# Interface mutations in a minibinder against a bacterial YCII-related domain-containing protein

Target sequence: MSYRAVEDFMPLALQHGPAHVARLHEFRDRGLLLMVGTFDEPMNGDAMGVFTTREAAEEFIAGDPFVLGGVVASHSVRPWNEVLHPG

Starting binder sequence: SRAENLIKKIRKDPASIKRYGAEELMEVVEEGGSLEEAIDVFKAVIKVLREMGKSKAEIRQTLYEILFKALMRVDIPDDLYDKLLSWIQKELA

The site on this YCII-related domain-containing protein was largely nonpolar. Its helices supplied Met10, Ala13, Leu14, Gly17, Pro18, Val21 and Phe66, while Asp40 and Met43 lay in loop regions. The binder faced this surface with helix 4 (Tyr64, Glu65, Leu67, Phe68, Lys69, Leu71 and Met72) and helix 5 (Tyr81 and Leu85).

All structures and outcomes here were computed predictions, untested by experiment. Each design carried mutations in the binder and was compared with the baseline, the best design up to that point.

## The helices facing target Met10 and Leu14

The first design had serine in place of Lys69, phenylalanine in place of Tyr81 and glutamine in place of Leu85. The predicted effect was strongly negative, and the binder could not be placed reliably. Lys69 had formed a salt bridge with target Asp40, Tyr81 had hydrogen-bonded to the backbone of target Leu14, and Leu85 had rested against that same leucine. Losing the charge, the hydroxyl or the nonpolar surface could each have contributed.

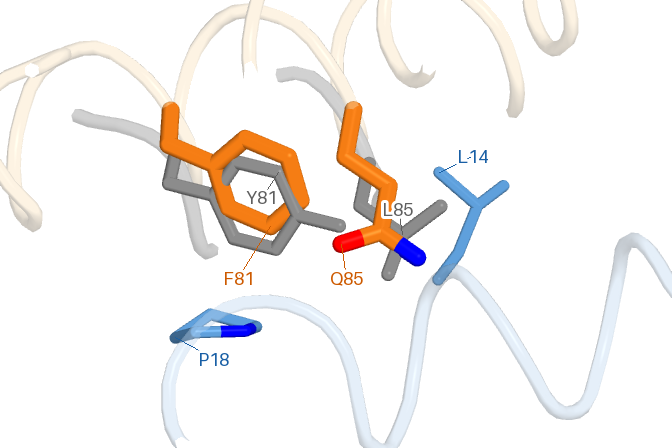
Phenylalanine in place of Tyr81 and glutamine in place of Leu85, with old side chains gray, new ones orange, and target Leu14 and Pro18 blue. Dashes in these pictures mark polar contacts in a single prediction; a bond that most other predictions lack is treated as absent in the text.

Tryptophan in place of Gln61, with valine in place of Phe68, had a large negative predicted effect. The Phe68 ring had reached target Met10, Ala13, Leu14, Met43 and Phe66, whereas valine reached only Met43. Binder Leu67 also lost contact with target Leu14. Trp61 settled against target Met10, but apparently could not make up for the missing ring.

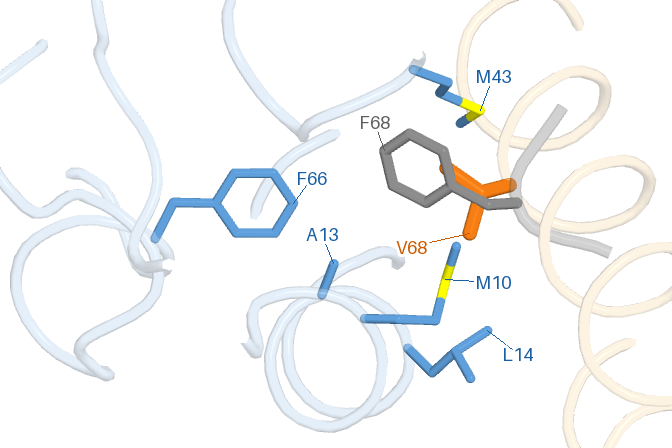
Valine in place of Phe68, with target Met10, Ala13, Leu14, Met43 and Phe66.

With phenylalanine in place of Tyr64 and valine again in place of Phe68, the predicted effect was strongly negative. Tyr64 had covered target Met10 and Leu14, but no dependable pose emerged to show what its replacement did. The mutation shared with the previous design suggested that valine was too small for position 68.

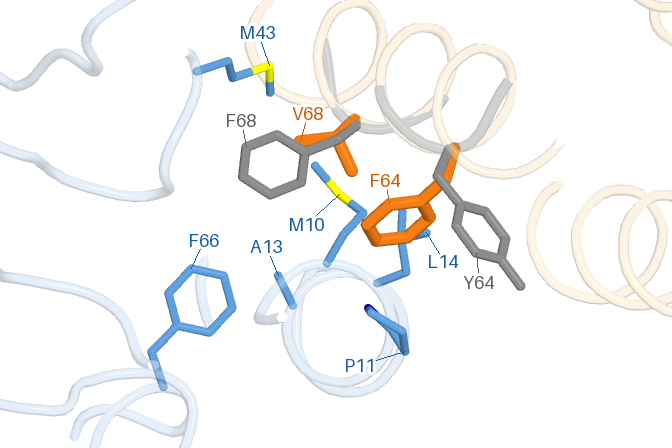
Phenylalanine in place of Tyr64 and valine in place of Phe68, overlaid on the earlier pose with target Met10, Pro11, Ala13, Leu14, Met43 and Phe66.

## The edge at target Asp40 and the adjoining nonpolar patch

Arginine in place of both Glu27 and Lys69 had a positive predicted effect, and this design became the baseline. Arg69 kept the salt bridge to target Asp40, though not lysine's contact with target Met43. Its guanidinium group can offer a carboxylate paired hydrogen bonds, which may have helped. Position 27, in helix 2, had no stable target contact, but its charge reversal may also have mattered.

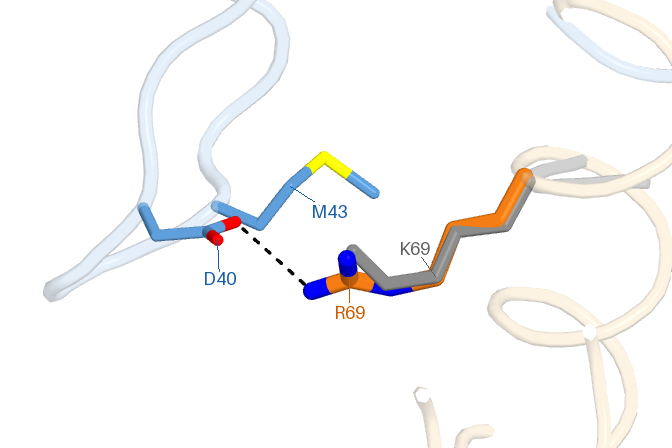
Arginine in place of Lys69, beside target Asp40 and Met43.

The next design carried methionine in place of Tyr64 and tyrosine in place of Arg69, and the predicted effect was negative. Met64 still lay against target Met10 and Leu14, while Tyr69 found no lasting partner. The lost salt bridge to target Asp40 was therefore the likelier cause.

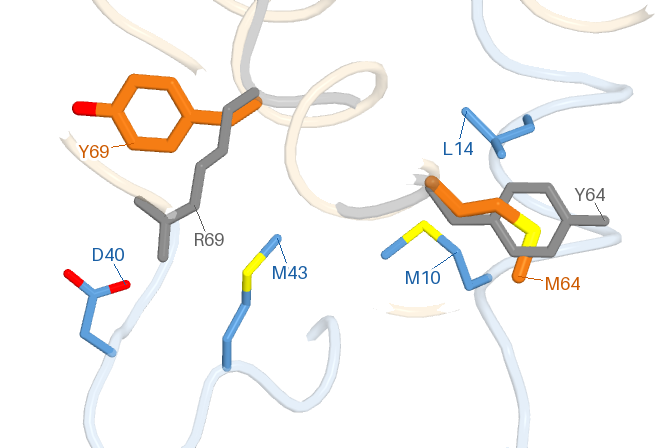
Methionine in place of Tyr64 and tyrosine in place of Arg69, with target Met10, Leu14, Asp40 and Met43.

For tryptophan in place of Phe68 and proline in place of Leu85, the predicted effect was strongly negative. Phe68 had contacted target Met10, Ala13 and Met43, and Leu85 target Leu14, but the new complex was too uncertain to interpret. The larger ring may have crowded the site, and proline, which lacks a backbone amide hydrogen, may have disrupted helix 5.

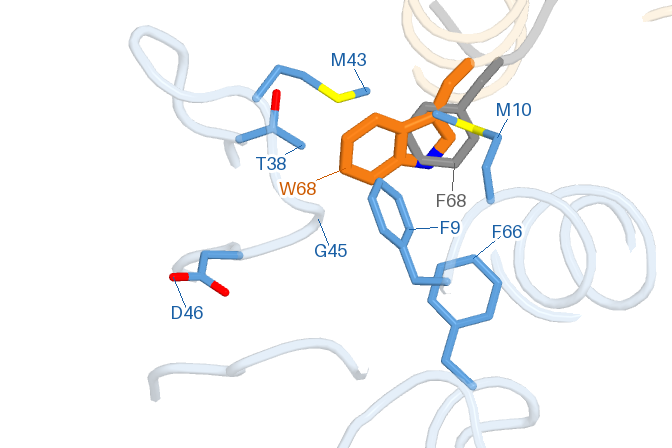
Tryptophan in place of Phe68, among target Phe9, Met10, Thr38, Met43, Gly45, Asp46 and Phe66.

Methionine in place of both Gln61 and Leu67, together with tryptophan in place of Leu85, produced a large negative predicted effect. Met61 gained contact with target Met10 and Trp85 stayed on target Leu14, but Met67 only grazed that leucine. The original leucines perhaps fitted around it better than a flexible chain and a bulky ring.

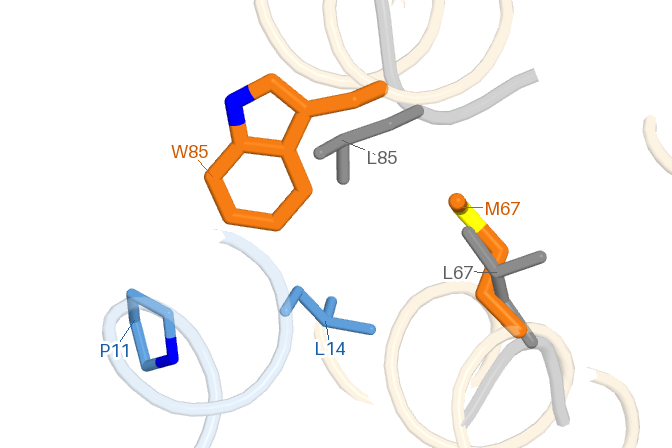
Tryptophan in place of Leu85 and methionine in place of Leu67, near target Pro11 and Leu14.

Leucine in place of Glu65 was then combined with proline in place of Arg69. The predicted effect was strongly negative, leaving no reliable pose. Glu65 had touched target Met43 while lying near the like charge of target Asp40. Any relief of that repulsion was probably outweighed by proline, which removed the salt-bridging side chain and could distort helix 4.

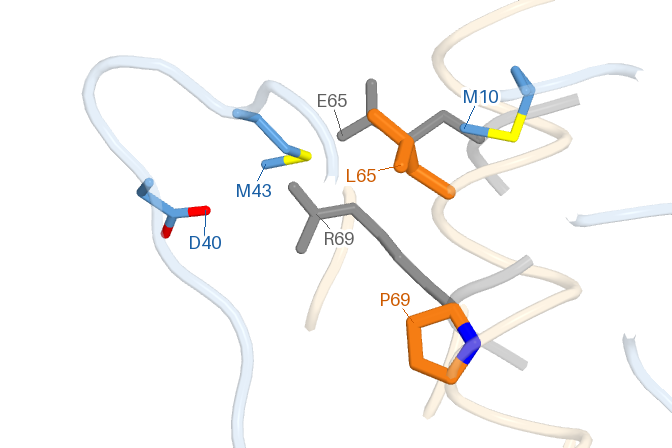
Leucine in place of Glu65 and proline in place of Arg69, with target Met10, Asp40 and Met43.

## Helix 4 and its supporting helices

A design with leucine in place of Ala3 and glycine in place of Lys18 showed a positive predicted effect, and both mutations were carried forward. Neither position, in helices 1 and 2 respectively, touched the target consistently before or after, so the contacts did not explain the gain.

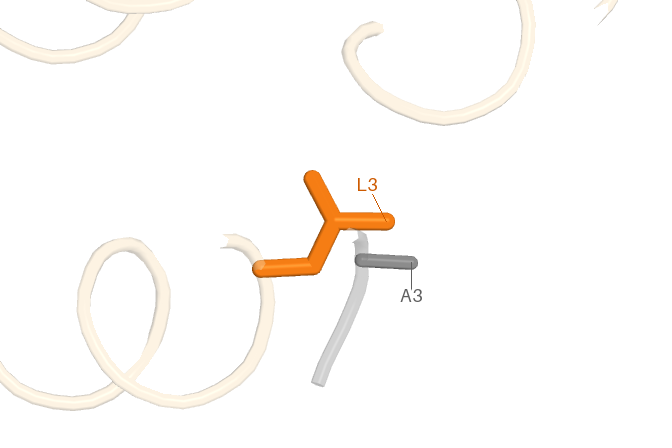
Leucine in place of Ala3, with no target residue near enough to draw.

Glycine in place of Tyr64 and proline in place of Arg69 gave a strongly negative predicted effect. Gly64 scarcely reached target Met10 and Leu14, and Pro69 lost arginine's contacts with target Asp40 and Met43. The binder shifted: Arg60 met target Pro11, Met72 met target Leu24, and Phe68 exchanged target Met43 for Gly17. Both new residues tend to destabilize helices, which may have compounded the lost contacts.

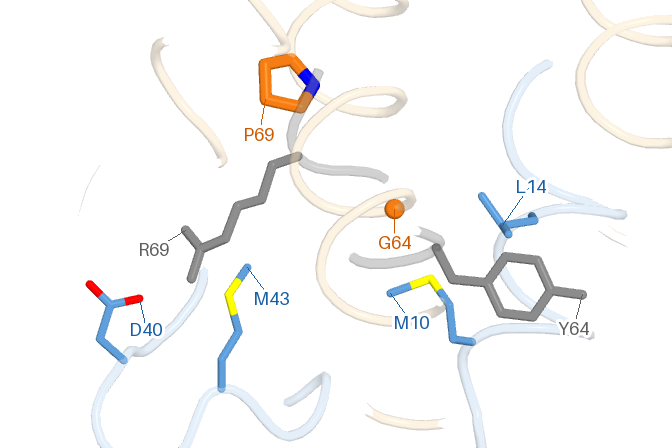
Glycine in place of Tyr64 and proline in place of Arg69, with target Met10, Leu14, Asp40 and Met43.

When valine stood in place of both Ile7 in helix 1 and Ala22 in helix 2, the predicted effect was large and negative. Neither position had a steady target contact in either design, and a new contact between binder Glu65 and target Met10 did not account for the result. Disturbed packing within the binder was one possibility.

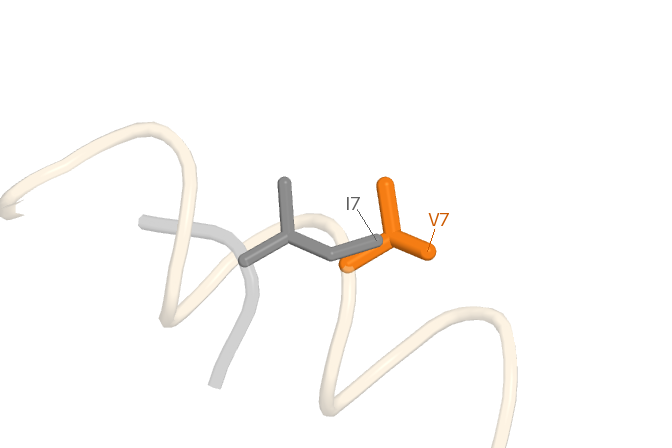
Valine in place of Ile7, too far from the target for any of its residues to appear.

## Helix 5 and the rim of the site

Glutamate in place of Arg69, paired with glycine in place of Tyr81, had a strongly negative predicted effect, and the binding mode became uncertain. Glutamate would be expected to repel target Asp40, which arginine had attracted. Glycine had no side chain to reproduce tyrosine's hydrogen bond to target Leu14 or its packing against target Pro18.

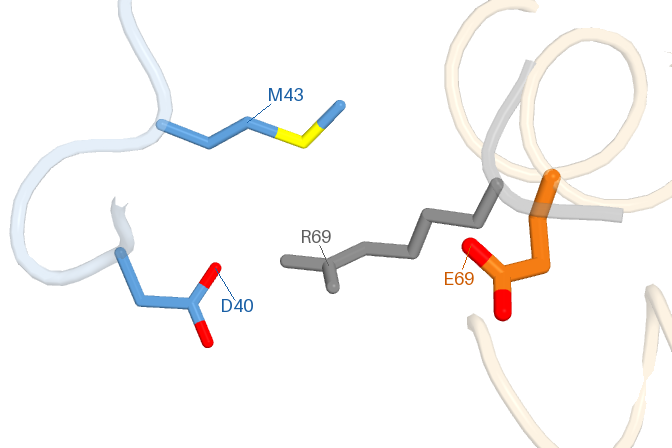
Glutamate in place of Arg69, with target Asp40 and Met43.

Another design had lysine in place of Arg19 and leucine in place of Tyr81. Its predicted effect was strongly negative. From helix 2, Lys19 formed a salt bridge with target Asp40, which Arg19 had only brushed, and binder Glu65 and Phe68 gained contacts with target Met10 and Phe9, respectively. Leu81 still met target Pro18 but lost the hydrogen bond to the backbone of target Leu14, suggesting that tyrosine mattered more than these additions.

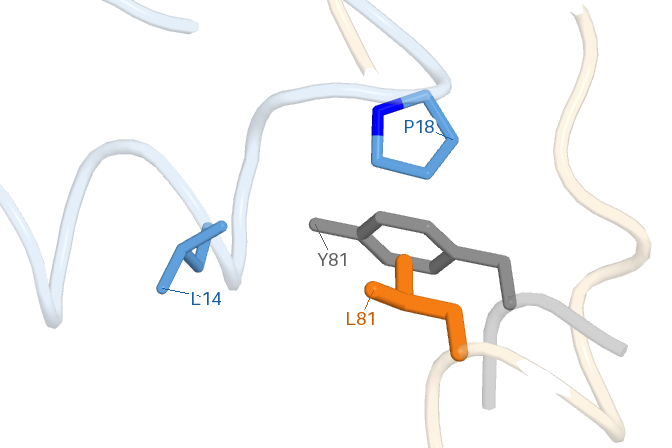
Leucine in place of Tyr81, beside target Leu14 and Pro18.

With phenylalanine in place of both Tyr64 and Leu85, and isoleucine in place of Leu71, the predicted effect was large and negative. Both rings retained their predecessors' partners, and binder Met72 and Tyr81 gained packing against target Phe66 and Leu14, respectively. However, Leu71 had covered target Gly17, Pro18 and Val21, whereas isoleucine only skimmed Val21. Branching closer to the backbone may have suited this surface poorly, although that mutation was not tested alone.

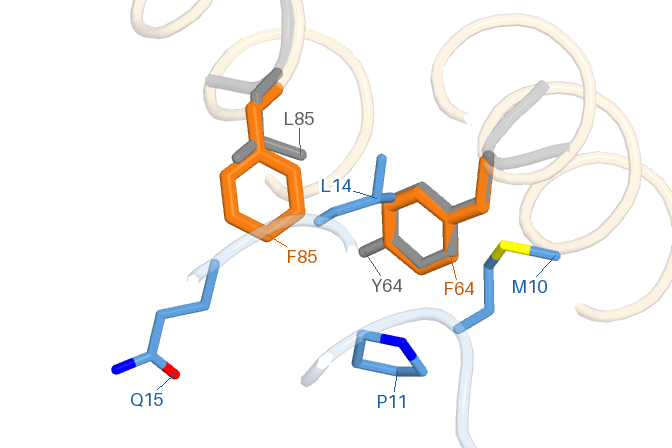
Phenylalanine in place of Tyr64 and Leu85, with target Met10, Pro11, Leu14 and Gln15.

Glycine in place of Asn5, alanine in place of Ile17 and leucine in place of Met72 together had a positive predicted effect, giving a new baseline. Binder positions 5 and 17 made no persistent target contact. Met72 had leaned on target Val21, while Leu72 only brushed target Val21 and Thr38, and binder Phe68 regained target Leu14. Helix 4 may have seated better, but no single mutation could be credited.

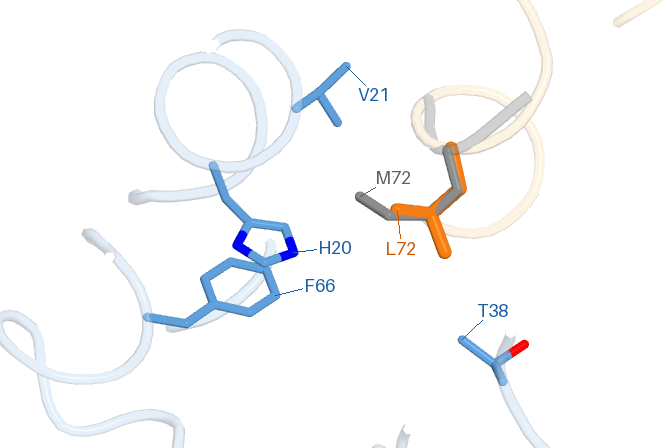
Leucine in place of Met72, near target His20, Val21, Thr38 and Phe66.

For tyrosine in place of Gln61, phenylalanine in place of Tyr64 and valine in place of Arg69, the predicted effect was strongly negative. Tyr61 reached target Met10, and Phe64 kept target Met10 and Leu14. Val69, short and uncharged, lost the salt bridge to target Asp40 and most of the contact with target Met43, plausibly the main cost.

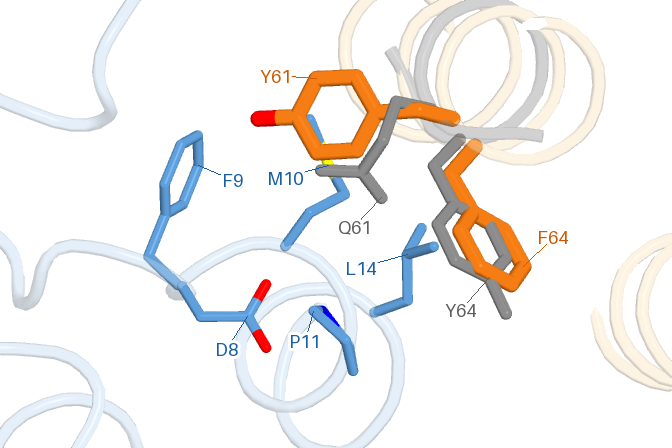
Phenylalanine in place of Tyr64 and tyrosine in place of Gln61, with target Asp8, Phe9, Met10, Pro11 and Leu14.

## The interface as a whole

The best design was predicted to be far better than the start, with a confidently modelled interface. It carried leucine in place of Ala3 and Met72, glycine in place of Asn5 and Lys18, alanine in place of Ile17, and arginine in place of Glu27 and Lys69.

Final binder sequence: SRLEGLIKKIRKDPASAGRYGAEELMRVVEEGGSLEEAIDVFKAVIKVLREMGKSKAEIRQTLYEILFRALLRVDIPDDLYDKLLSWIQKELA

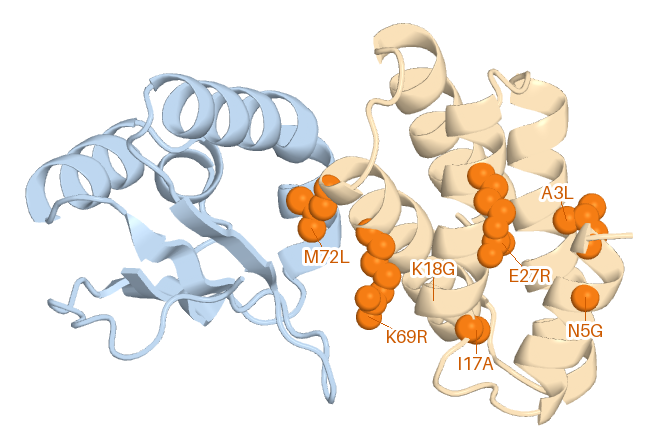
The final complex, with the target pale blue, the binder pale orange and side chains that differ from the start as orange spheres.

The predictions favored a closely fitted nonpolar face on the binder: Phe68 spanning target Met10, Ala13, Leu14, Met43 and Phe66; Tyr64, Leu67 and Leu85 around target Leu14; and Leu71 over target Gly17, Pro18 and Val21. They also favored two polar anchors, a positive side chain at 69 (arginine in the best design) for target Asp40, and tyrosine at 81 for the backbone of target Leu14.

Because mutations always came in groups, individual preferences remained inferences. The predictions disfavored designs that shrank or enlarged Phe68, replaced the leucines at 67, 71 or 85, removed either anchor, or put proline or glycine into the contacting helices. Extra contact from position 61 never offset such changes, and mutations away from the interface moved the outcome in both directions.